Redesigning an Antibody Fv Against a Thioredoxin Domain

The target was a thioredoxin domain-containing protein from Burkholderiales: MSASEPLLIACLCAAWCGTCREYEPLFDSLRVEHPDAQFAWVDIEDNDEVLGPIDVENFPTLLIARGDTPLFFGTVLPHVQTLARLVQSAAEGNLPGVREMGLEGMPARIRALRSHDV

The starting Fv, with VH and VL each numbered sequentially, was: VH: EVQLVESGGGLVKPGGSLKLSCAASGFSLRYGAYSWVRQSPEKRLEWVAEVHGPRGIAYYPDTLTGRFTISRDNAKNTLYLEMTSLRSEDTAMYYCASMTKSLDYWGQGTLVTVSA VL: DIVMTQSPSSLAVSVGEKVTMSCRSSQSITSIYRGKSYLAWFQQKPGQSPKMLIYWASTRASGVPDRFTGSGSGTDFTLTISSVQAEDLAVYYCKQWYLRQTFGGGTKLEIK

The predicted pose of the binder on its target:
């Protein structure tokens, strides 16, 4: 894995989640500031195949990955400033890594959602 | 089989308090989002509280901040709305409602009347 | 808050006629990422609780007849009933759930 591999910042959400709905425009503002990263908004009720064996009950849940390697997976990011710090840390290679079982392949499955439309 | 049943409405004086219950059966309140929505005598619908997720994150309209509290007891599968400092404009039918894609269900409502 | 404005406030039609009613939001309620609008339509018949007809602006809820069609995006939304039936006597509300939740004032449909 190198720093040149694409960074993925994915927000796993459900339409019914009020916190997610309020978070969406904040997430987009950060996307504009980081054009080299891929930002994905994933409705897991519409795209449950991306989860594999993972059961996500708390929203928003954030996945950050470099290439196919997960760097962060967690549910406590209600503020854009917290997300901005995480994205910056990931870009700098300063995240400690993730040991959540079953995250393998999730970045690739999320990226594949974006490849089906222009 | 799937039901939301509200209770706890009644007549209360201005400045009083009331706690509404919404008992769910046929599904678990642990997942999804659930709301209290009220309908005034003029038939205006107003969302007054929402709770979602297993941790019970709660949301309120700015106009009701500090007076209404939504909570959920997952063991009893019951949603609550605690209302304080009640005013005459809080008189309404209070509905408990589902917000999930797989569930679109409203209870029958419980009437709250705030009058001297 | 996002203000939802419905028009007309009431209308009366004969069975079999086409009805169109509108709902306008004070700001866009369309998702940047999913391309869907956080807009739902509800029907409330006399003495009953509201019932969802349409969500995502155009998706019919389960069991809702084909004569009900939702359309629109951004800030302008329409509910159409292609051939009104007697049982469609109701008040129709739109709701946004993009930022918090707010309802329109309703459109009362009467059958002549």
């Amino acid at each position: 894995m190198s720093a040149s591999e694409p960074l993925l910042i994915a927000c796993l959400c459900a339409a019914w989640c009020g916190t997610c709905r309020e978070y969406e425009p904040l997430f987009d503002s950060l996307r504009v500031e980081h054009p080299d990263a891929q930002f994905a908004w994933v409705d897991i009720e519409d795209n449950d195949e991306v989860l594999g064996p993972i059961d996500v009950e708390n929203f928003p849940t954030l996945l950050i990955a470099r290439g196919d390697t997960p760097l962060f997976f967690g549910t406590v990011l209600p503020h854009v400033q917290t997300l901005a710090r995480l994205v910056q840390s990931a870009a700098e290679g300063n995240l400690p890594g993730v040991r959540e079982m079953g995250l393998e392949g999730m970045p690739a499955r999320i990226r594949a959602l974006r490849s089906h439309d222009v | 089989e799937v039901q939301l049943v509200e209770s706890g409405g009644g007549l209360v004086k201005p400045g009083g308090s009331l706690k509404l219950s919404c008992a769910a059966s046929g599904f678990s309140l642990r997942y999804g989002a659930y709301s209290w929505v009220r309908q005034s005598p003029e038939k205006r619908l107003e969302w007054v509280a929402e709770v979602h997720g297993p941790r019970g994150i709660a949301y309120y309209p700015d106009t009701l901040t500090g007076r209404f509290t939504i909570s959920r007891d997952n063991a009893k599968n019951t949603l609550y709305l605690e209302m304080t400092s009640l005013r005459s404009e809080d008189t309404a039918m209070y509905y408990c409602a589902s917000m999930t894609k797989s569930l679109d269900y409203w209870g029958q409502g419980t009437l709250v009347t705030v009058s001297a | 808050d996002i203000v939802m404005t419905q028009s007309p406030s009431s209308l009366a039609v004969s069975v079999g006629e086409k009805v169109t009613m509108s709902c306008r939001s004070s700001q866009s309620i369309t998702s940047i990422y999913r391309g869907k609008s956080y807009l739902a339509w509800f029907q409330q018949k006399p003495g009953q609780s509201p019932k969802m007809l349409i969500y995502w602006a155009s998706t019919r809820a389960s069991g809702v007849p084909d004569r009900f069609t939702g359309s629109g995006s951004g800030t302008d939304f329409t509910l159409t009933i292609s051939s009104v039936q007697a049982e469609d006597l109701a008040v129709y509300y739109c709701k946004q759930w993009y930022l918090r939740q707010t309802f329109g004032g309703g459109t009362k449909l009467e059958i002549k």

All structures and outcomes here were predicted by computation, not measured.

Round 1 made the swap VL p.Arg100Gln, at a CDR-L3 arginine that formed a salt bridge with target Glu22. According to the structural model, this greatly decreased binding, so the starting design remained the incumbent. The variant could not be placed reliably on the target, perhaps because neutral glutamine could not replace the charge pairing.

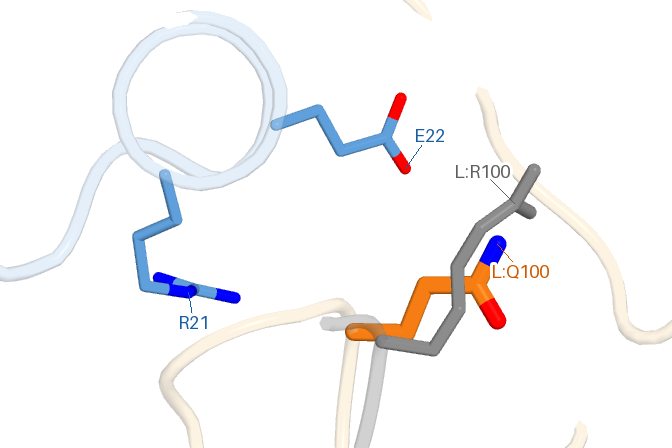
VL p.Arg100Gln, overlaid on the earlier pose near target Arg21 and Glu22, with the old side chain gray, the new one orange and target residues blue. Each close-up shows one of several predicted models, with close polar atoms joined by dashes; the text counts only contacts that most of the models share.

Round 2 combined VH p.Lys101Pro and VL p.Tyr38Ser. The lysine had paired with target Asp46, and the tyrosine had rested against target Arg21. With both swaps present, the predicted hold loosened sharply. No dependable complex emerged, and either the missing charge or the missing ring could have been responsible.

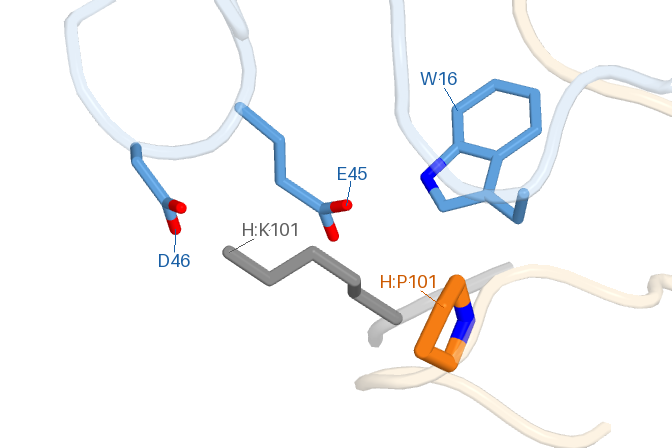
VH p.Lys101Pro beside target Trp16, Glu45 and Asp46.

Round 3 tried VL p.Tyr33Glu. This CDR-L1 tyrosine lay against target Glu24, Phe27, Asp28, Arg31 and Trp41, hydrogen bonding to Asp28 and Arg31. After the swap, the binder was predicted to hold on far more loosely than the incumbent. Its position became uncertain, plausibly because an acid had replaced a ring among aromatic and acidic neighbors.

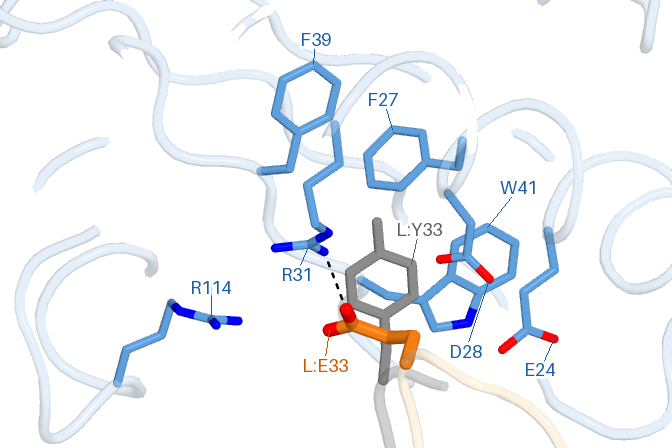
VL p.Tyr33Glu among target Glu24, Phe27, Asp28, Arg31 and Trp41.

Round 4 introduced VL p.Lys36Tyr, at a residue with no consistent target contact. The computed effect on binding was strongly unfavorable. The model settled on no trustworthy arrangement, and the contacts did not explain why.

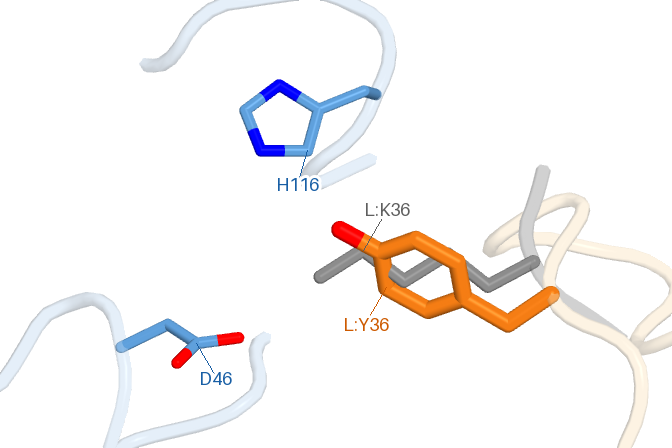
VL p.Lys36Tyr with target Asp46 and His116.

Round 5 tested VH p.Arg55Glu in CDR-H2, where the arginine leaned on target Asn58. In the model, this appeared to leave the binder better at binding, and the variant became the incumbent. Glutamate kept the Asn58 contact. Elsewhere, VL Ile32 gained a backbone hydrogen bond to target Glu24, while several polar contacts disappeared, including the salt bridge from VH Glu50 to target Arg21. These shifts did not clearly account for the gain.

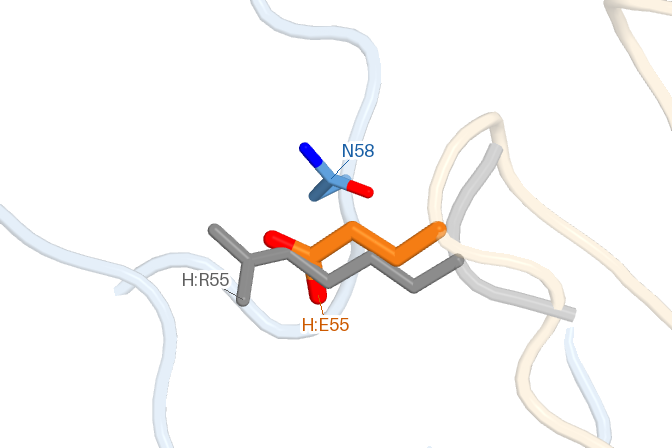
VH p.Arg55Glu beside target Asn58.

Round 6 paired VH p.His52Glu with VH p.Pro54Ala. The histidine touched target Trp16, Cys17 and Thr19, hydrogen bonding to the last, and the proline met target Glu57 and Asn58. According to the model, the pair increased binding, and both were kept. VH Glu52 added hydrogen bonds to the backbone of target Gly18 and Thr19, VH Ala54 made a backbone bond to Asn58, and VH Tyr59 bonded to Thr19. A carboxylate suits the exposed amides at the start of a helix, and replacing proline frees a backbone NH, so either swap may have helped.

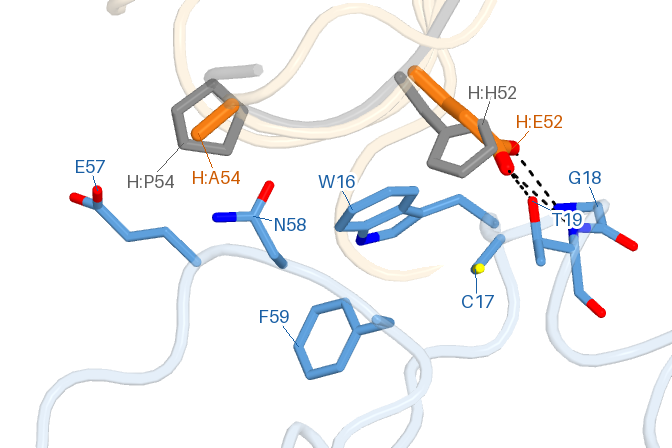
VH p.His52Glu and p.Pro54Ala with target Trp16 through Thr19, Glu57 and Asn58.

Round 7 made VH p.Gly32Trp and VH p.Glu52Ser. The glycine only grazed target Trp16, whereas the glutamate bonded to target Gly18 and Thr19. With these swaps, the expected grip weakened greatly. No credible binding geometry remained. Serine may have been too short to reach its partners, or tryptophan too bulky for the loop.

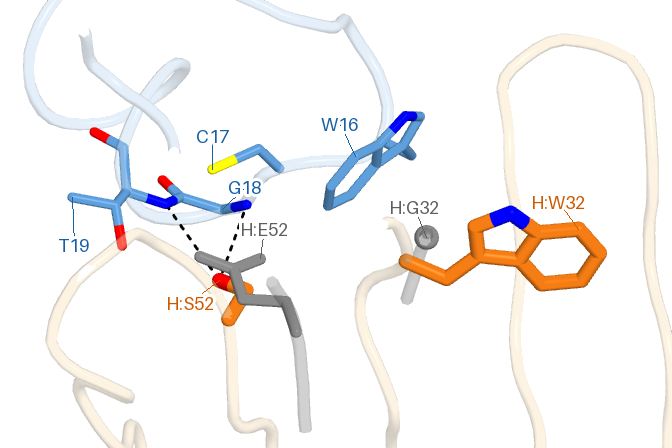
VH p.Glu52Ser and p.Gly32Trp near target Trp16, Cys17, Gly18 and Thr19.

Round 8 combined VL p.Arg34Tyr and VL p.Tyr98Ala. The arginine touched target Ala15 and formed a salt bridge with target Asp43, and the tyrosine's backbone bonded to target Arg21. Afterward, the modelled binder held on more tightly than the incumbent and replaced it. VL Tyr34 hydrogen bonded to both Asp43 and the Ala15 backbone, VL Tyr38 gained a bond to target Glu24, and VL Ala98 scarcely reached Arg21. The new bonds may have outweighed the lost ones, although neither swap was tested alone.

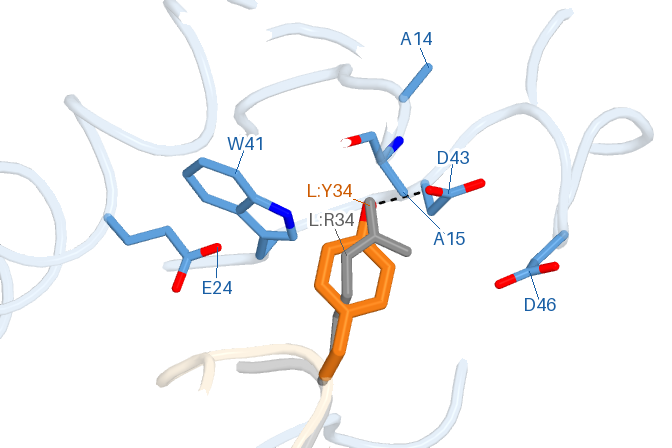
VL p.Arg34Tyr among target Ala15, Trp41 and Asp43.

Round 9 brought together VL p.Tyr33Phe, p.Gly35Lys and p.Ala98Met. The tyrosine lay against target Glu24, Phe27, Asp28 and Trp41 and bonded to the Asp28 backbone, the glycine had no lasting contact, and the alanine brushed target Arg21. The predicted effect was favorable, and all three were carried forward. VL Phe33 kept those four neighbors, losing the Asp28 bond but bonding through its own backbone to Glu24. VL Met98 restored the backbone bond to Arg21, and VL Lys35 found no regular partner. Credit could not be divided, but the hydroxyl at position 33 seemed dispensable.

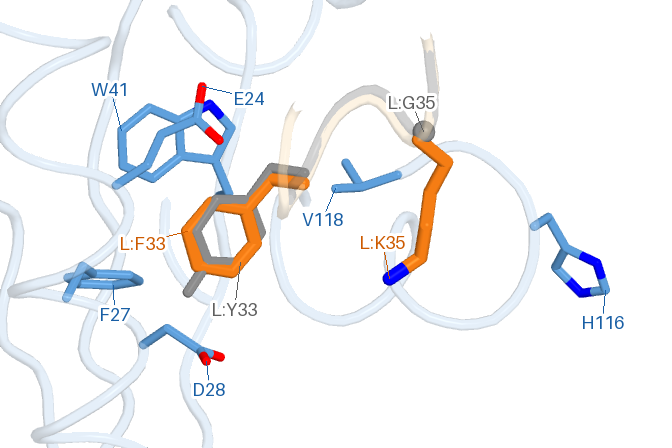
VL p.Tyr33Phe and p.Gly35Lys with target Glu24, Phe27, Asp28 and Trp41.

Round 10 tried VH p.Glu52Lys and VH p.Lys101Leu. The glutamate bonded to target Gly18 and Thr19, and the lysine engaged target Glu45 and Asp46. In the model, the pair appeared to leave the binder much worse at binding. VH Lys52 merely rested against Gly18, VH Leu101 hardly met Glu45, and VH Tyr31 lost its contacts with target Trp16 and Glu45. Lysine cannot accept hydrogen bonds from backbone amides and leucine cannot pair with an acid, so both were plausible causes.

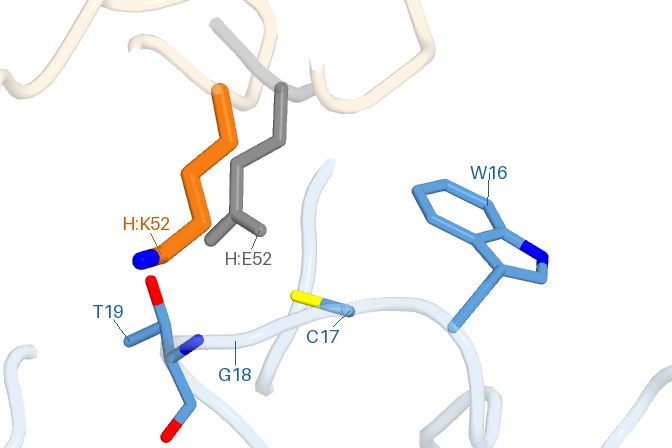
VH p.Glu52Lys near target Trp16, Cys17, Gly18 and Thr19.

Round 11 tested VH p.Ala58Val, at a site with no steady contact, and VL p.Met98Tyr, where the backbone bonded to target Arg21. According to the model, binding was essentially unaffected, and the incumbent stayed. The valine made no stable contact, while the tyrosine kept the bond and also leaned on Arg21. A bond made by the backbone could presumably tolerate either large side chain.

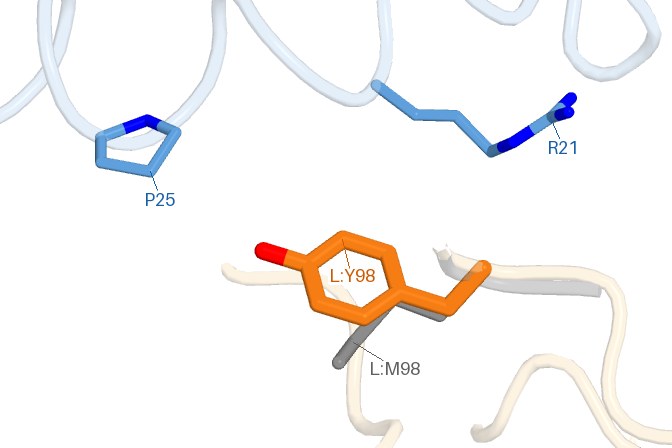
VL p.Met98Tyr beside target Arg21 and Pro25.

Round 12 made VH p.Ser28Thr and VH p.Ser102Ala, at two serines without persistent target contacts. With both present, the predicted hold stayed about the same, and neither was adopted. The new residues likewise stayed clear of the target, which probably explained their lack of effect.

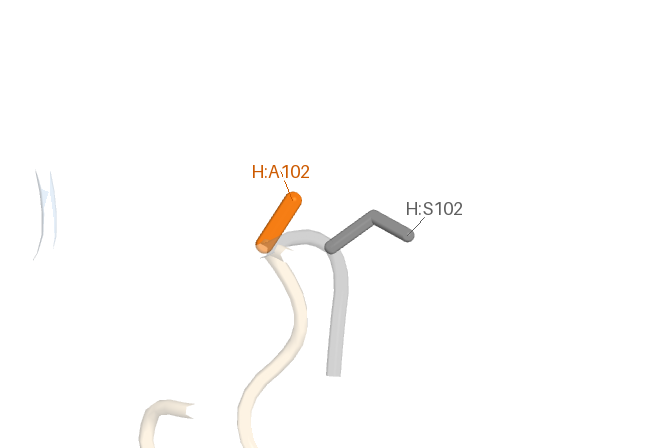
VH p.Ser102Ala, with no target residue close enough to draw.

Round 13 paired VH p.Glu55Tyr with VL p.Tyr34Ser. The glutamate touched target Asn58 and bonded to it through the backbone, and the tyrosine touched target Ala15, Trp41 and Asp43, bonding to Ala15 and Asp43. The variant was predicted to hold on more loosely than the incumbent. VH Tyr55 still touched Asn58, but both it and VH Ala54 lost their backbone bonds there. VL Ser34, apparently too short for the tyrosine's partners, only skimmed target Glu24. A new salt bridge from VL Lys36 to target Asp46 evidently did not compensate.

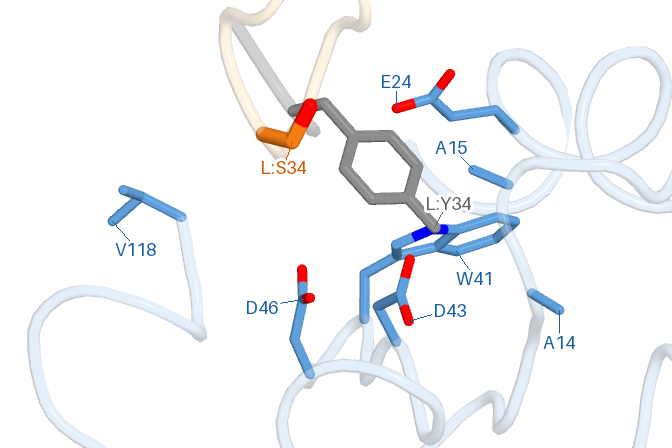
VL p.Tyr34Ser with target Ala15, Glu24, Trp41 and Asp43.

Round 14 made VL p.Tyr34Phe alone, removing the hydroxyl from the residue that bonded to target Ala15 and Asp43. Its computed effect on binding was unfavorable. The ring still lay against target Trp41 and Asp43, but both hydrogen bonds vanished. This suggested that the hydroxyl mattered here, unlike at position 33.

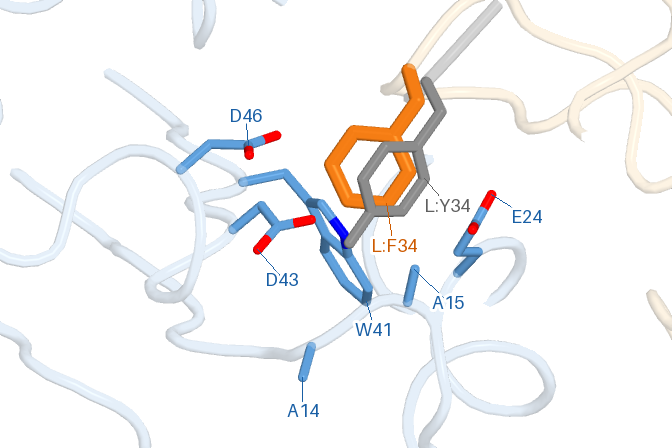
VL p.Tyr34Phe among target Ala15, Trp41 and Asp43.

Round 15 introduced VH p.Thr100Arg, at a CDR-H3 residue in faint contact with target Trp16. In the model, the binder appeared no better or worse at binding, and the incumbent stood. Arginine made equally little contact, so its charge probably found no use.

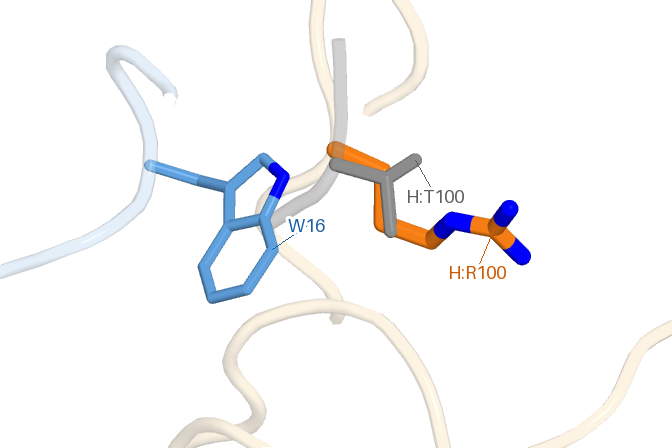
VH p.Thr100Arg near target Trp16.

Round 16 combined VH p.Ala54Leu with VL p.Tyr34Phe. The alanine sat against target Glu57 and made backbone bonds to Glu57 and Asn58, while the tyrosine bonded to target Ala15 and Asp43. According to the model, the pair greatly decreased binding. VL Phe34 again lacked its hydrogen bonds, and both VH Leu54 and VH Glu55 lost their backbone bonds to the target. Because the decline exceeded that in round 14, leucine probably added a cost, perhaps by holding the two loops apart.

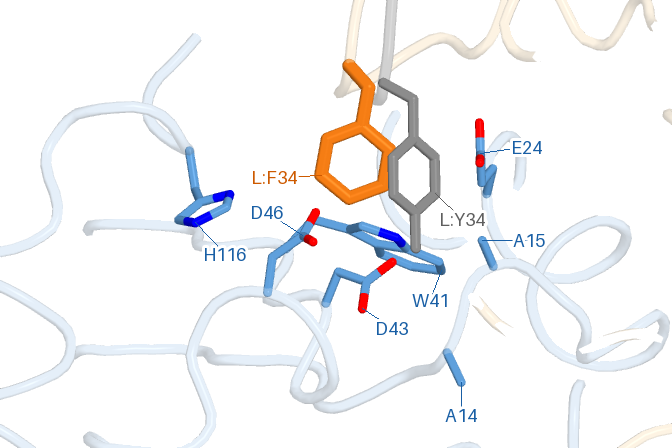
VL p.Tyr34Phe with target Ala15, Trp41, Asp43 and Asp46.

The best design was the incumbent from round 9, which had a confidently modelled interface and was predicted to bind far better than the start. It carried VH p.His52Glu, p.Pro54Ala and p.Arg55Glu, with VL p.Tyr33Phe, p.Arg34Tyr, p.Gly35Lys and p.Tyr98Met.

Its sequence was: VH: EVQLVESGGGLVKPGGSLKLSCAASGFSLRYGAYSWVRQSPEKRLEWVAEVEGAEGIAYYPDTLTGRFTISRDNAKNTLYLEMTSLRSEDTAMYYCASMTKSLDYWGQGTLVTVSA VL: DIVMTQSPSSLAVSVGEKVTMSCRSSQSITSIFYKKSYLAWFQQKPGQSPKMLIYWASTRASGVPDRFTGSGSGTDFTLTISSVQAEDLAVYYCKQWMLRQTFGGGTKLEIK

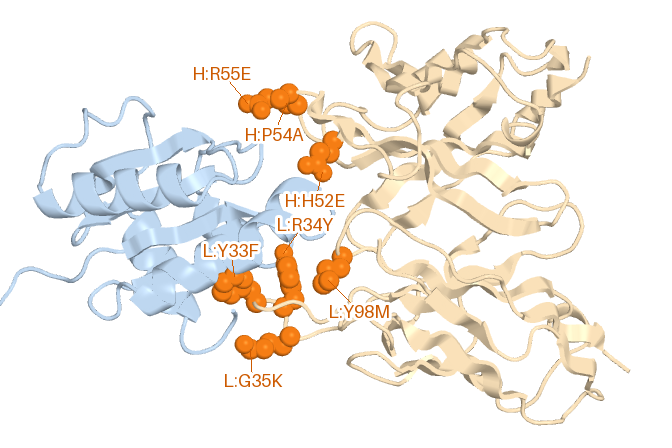
The final complex, with the target pale blue, the binder pale orange and side chains that differ from the start as orange spheres.

For this target, the predictions favored an aromatic ring at VL 33 against target Phe27 and Trp41, and a tyrosine at VL 34 bridging target Ala15 and Asp43. In VH, they favored glutamate at 52 for the backbone of target Gly18 and Thr19, a small residue at 54 and glutamate at 55 beside target Glu57 and Asn58, and lysine at 101 for target Asp46. Support for these VH choices, apart from glutamate over arginine at 55, came from combined swaps.

The predictions argued against an acid at VL 33, loss of the hydroxyl at VL 34 and bulk at VH 54. Replacing VL Lys36 or VL Arg100 also warranted caution, since each swap was very costly in the modelled starting design, although neither residue was among the final design's main contacts.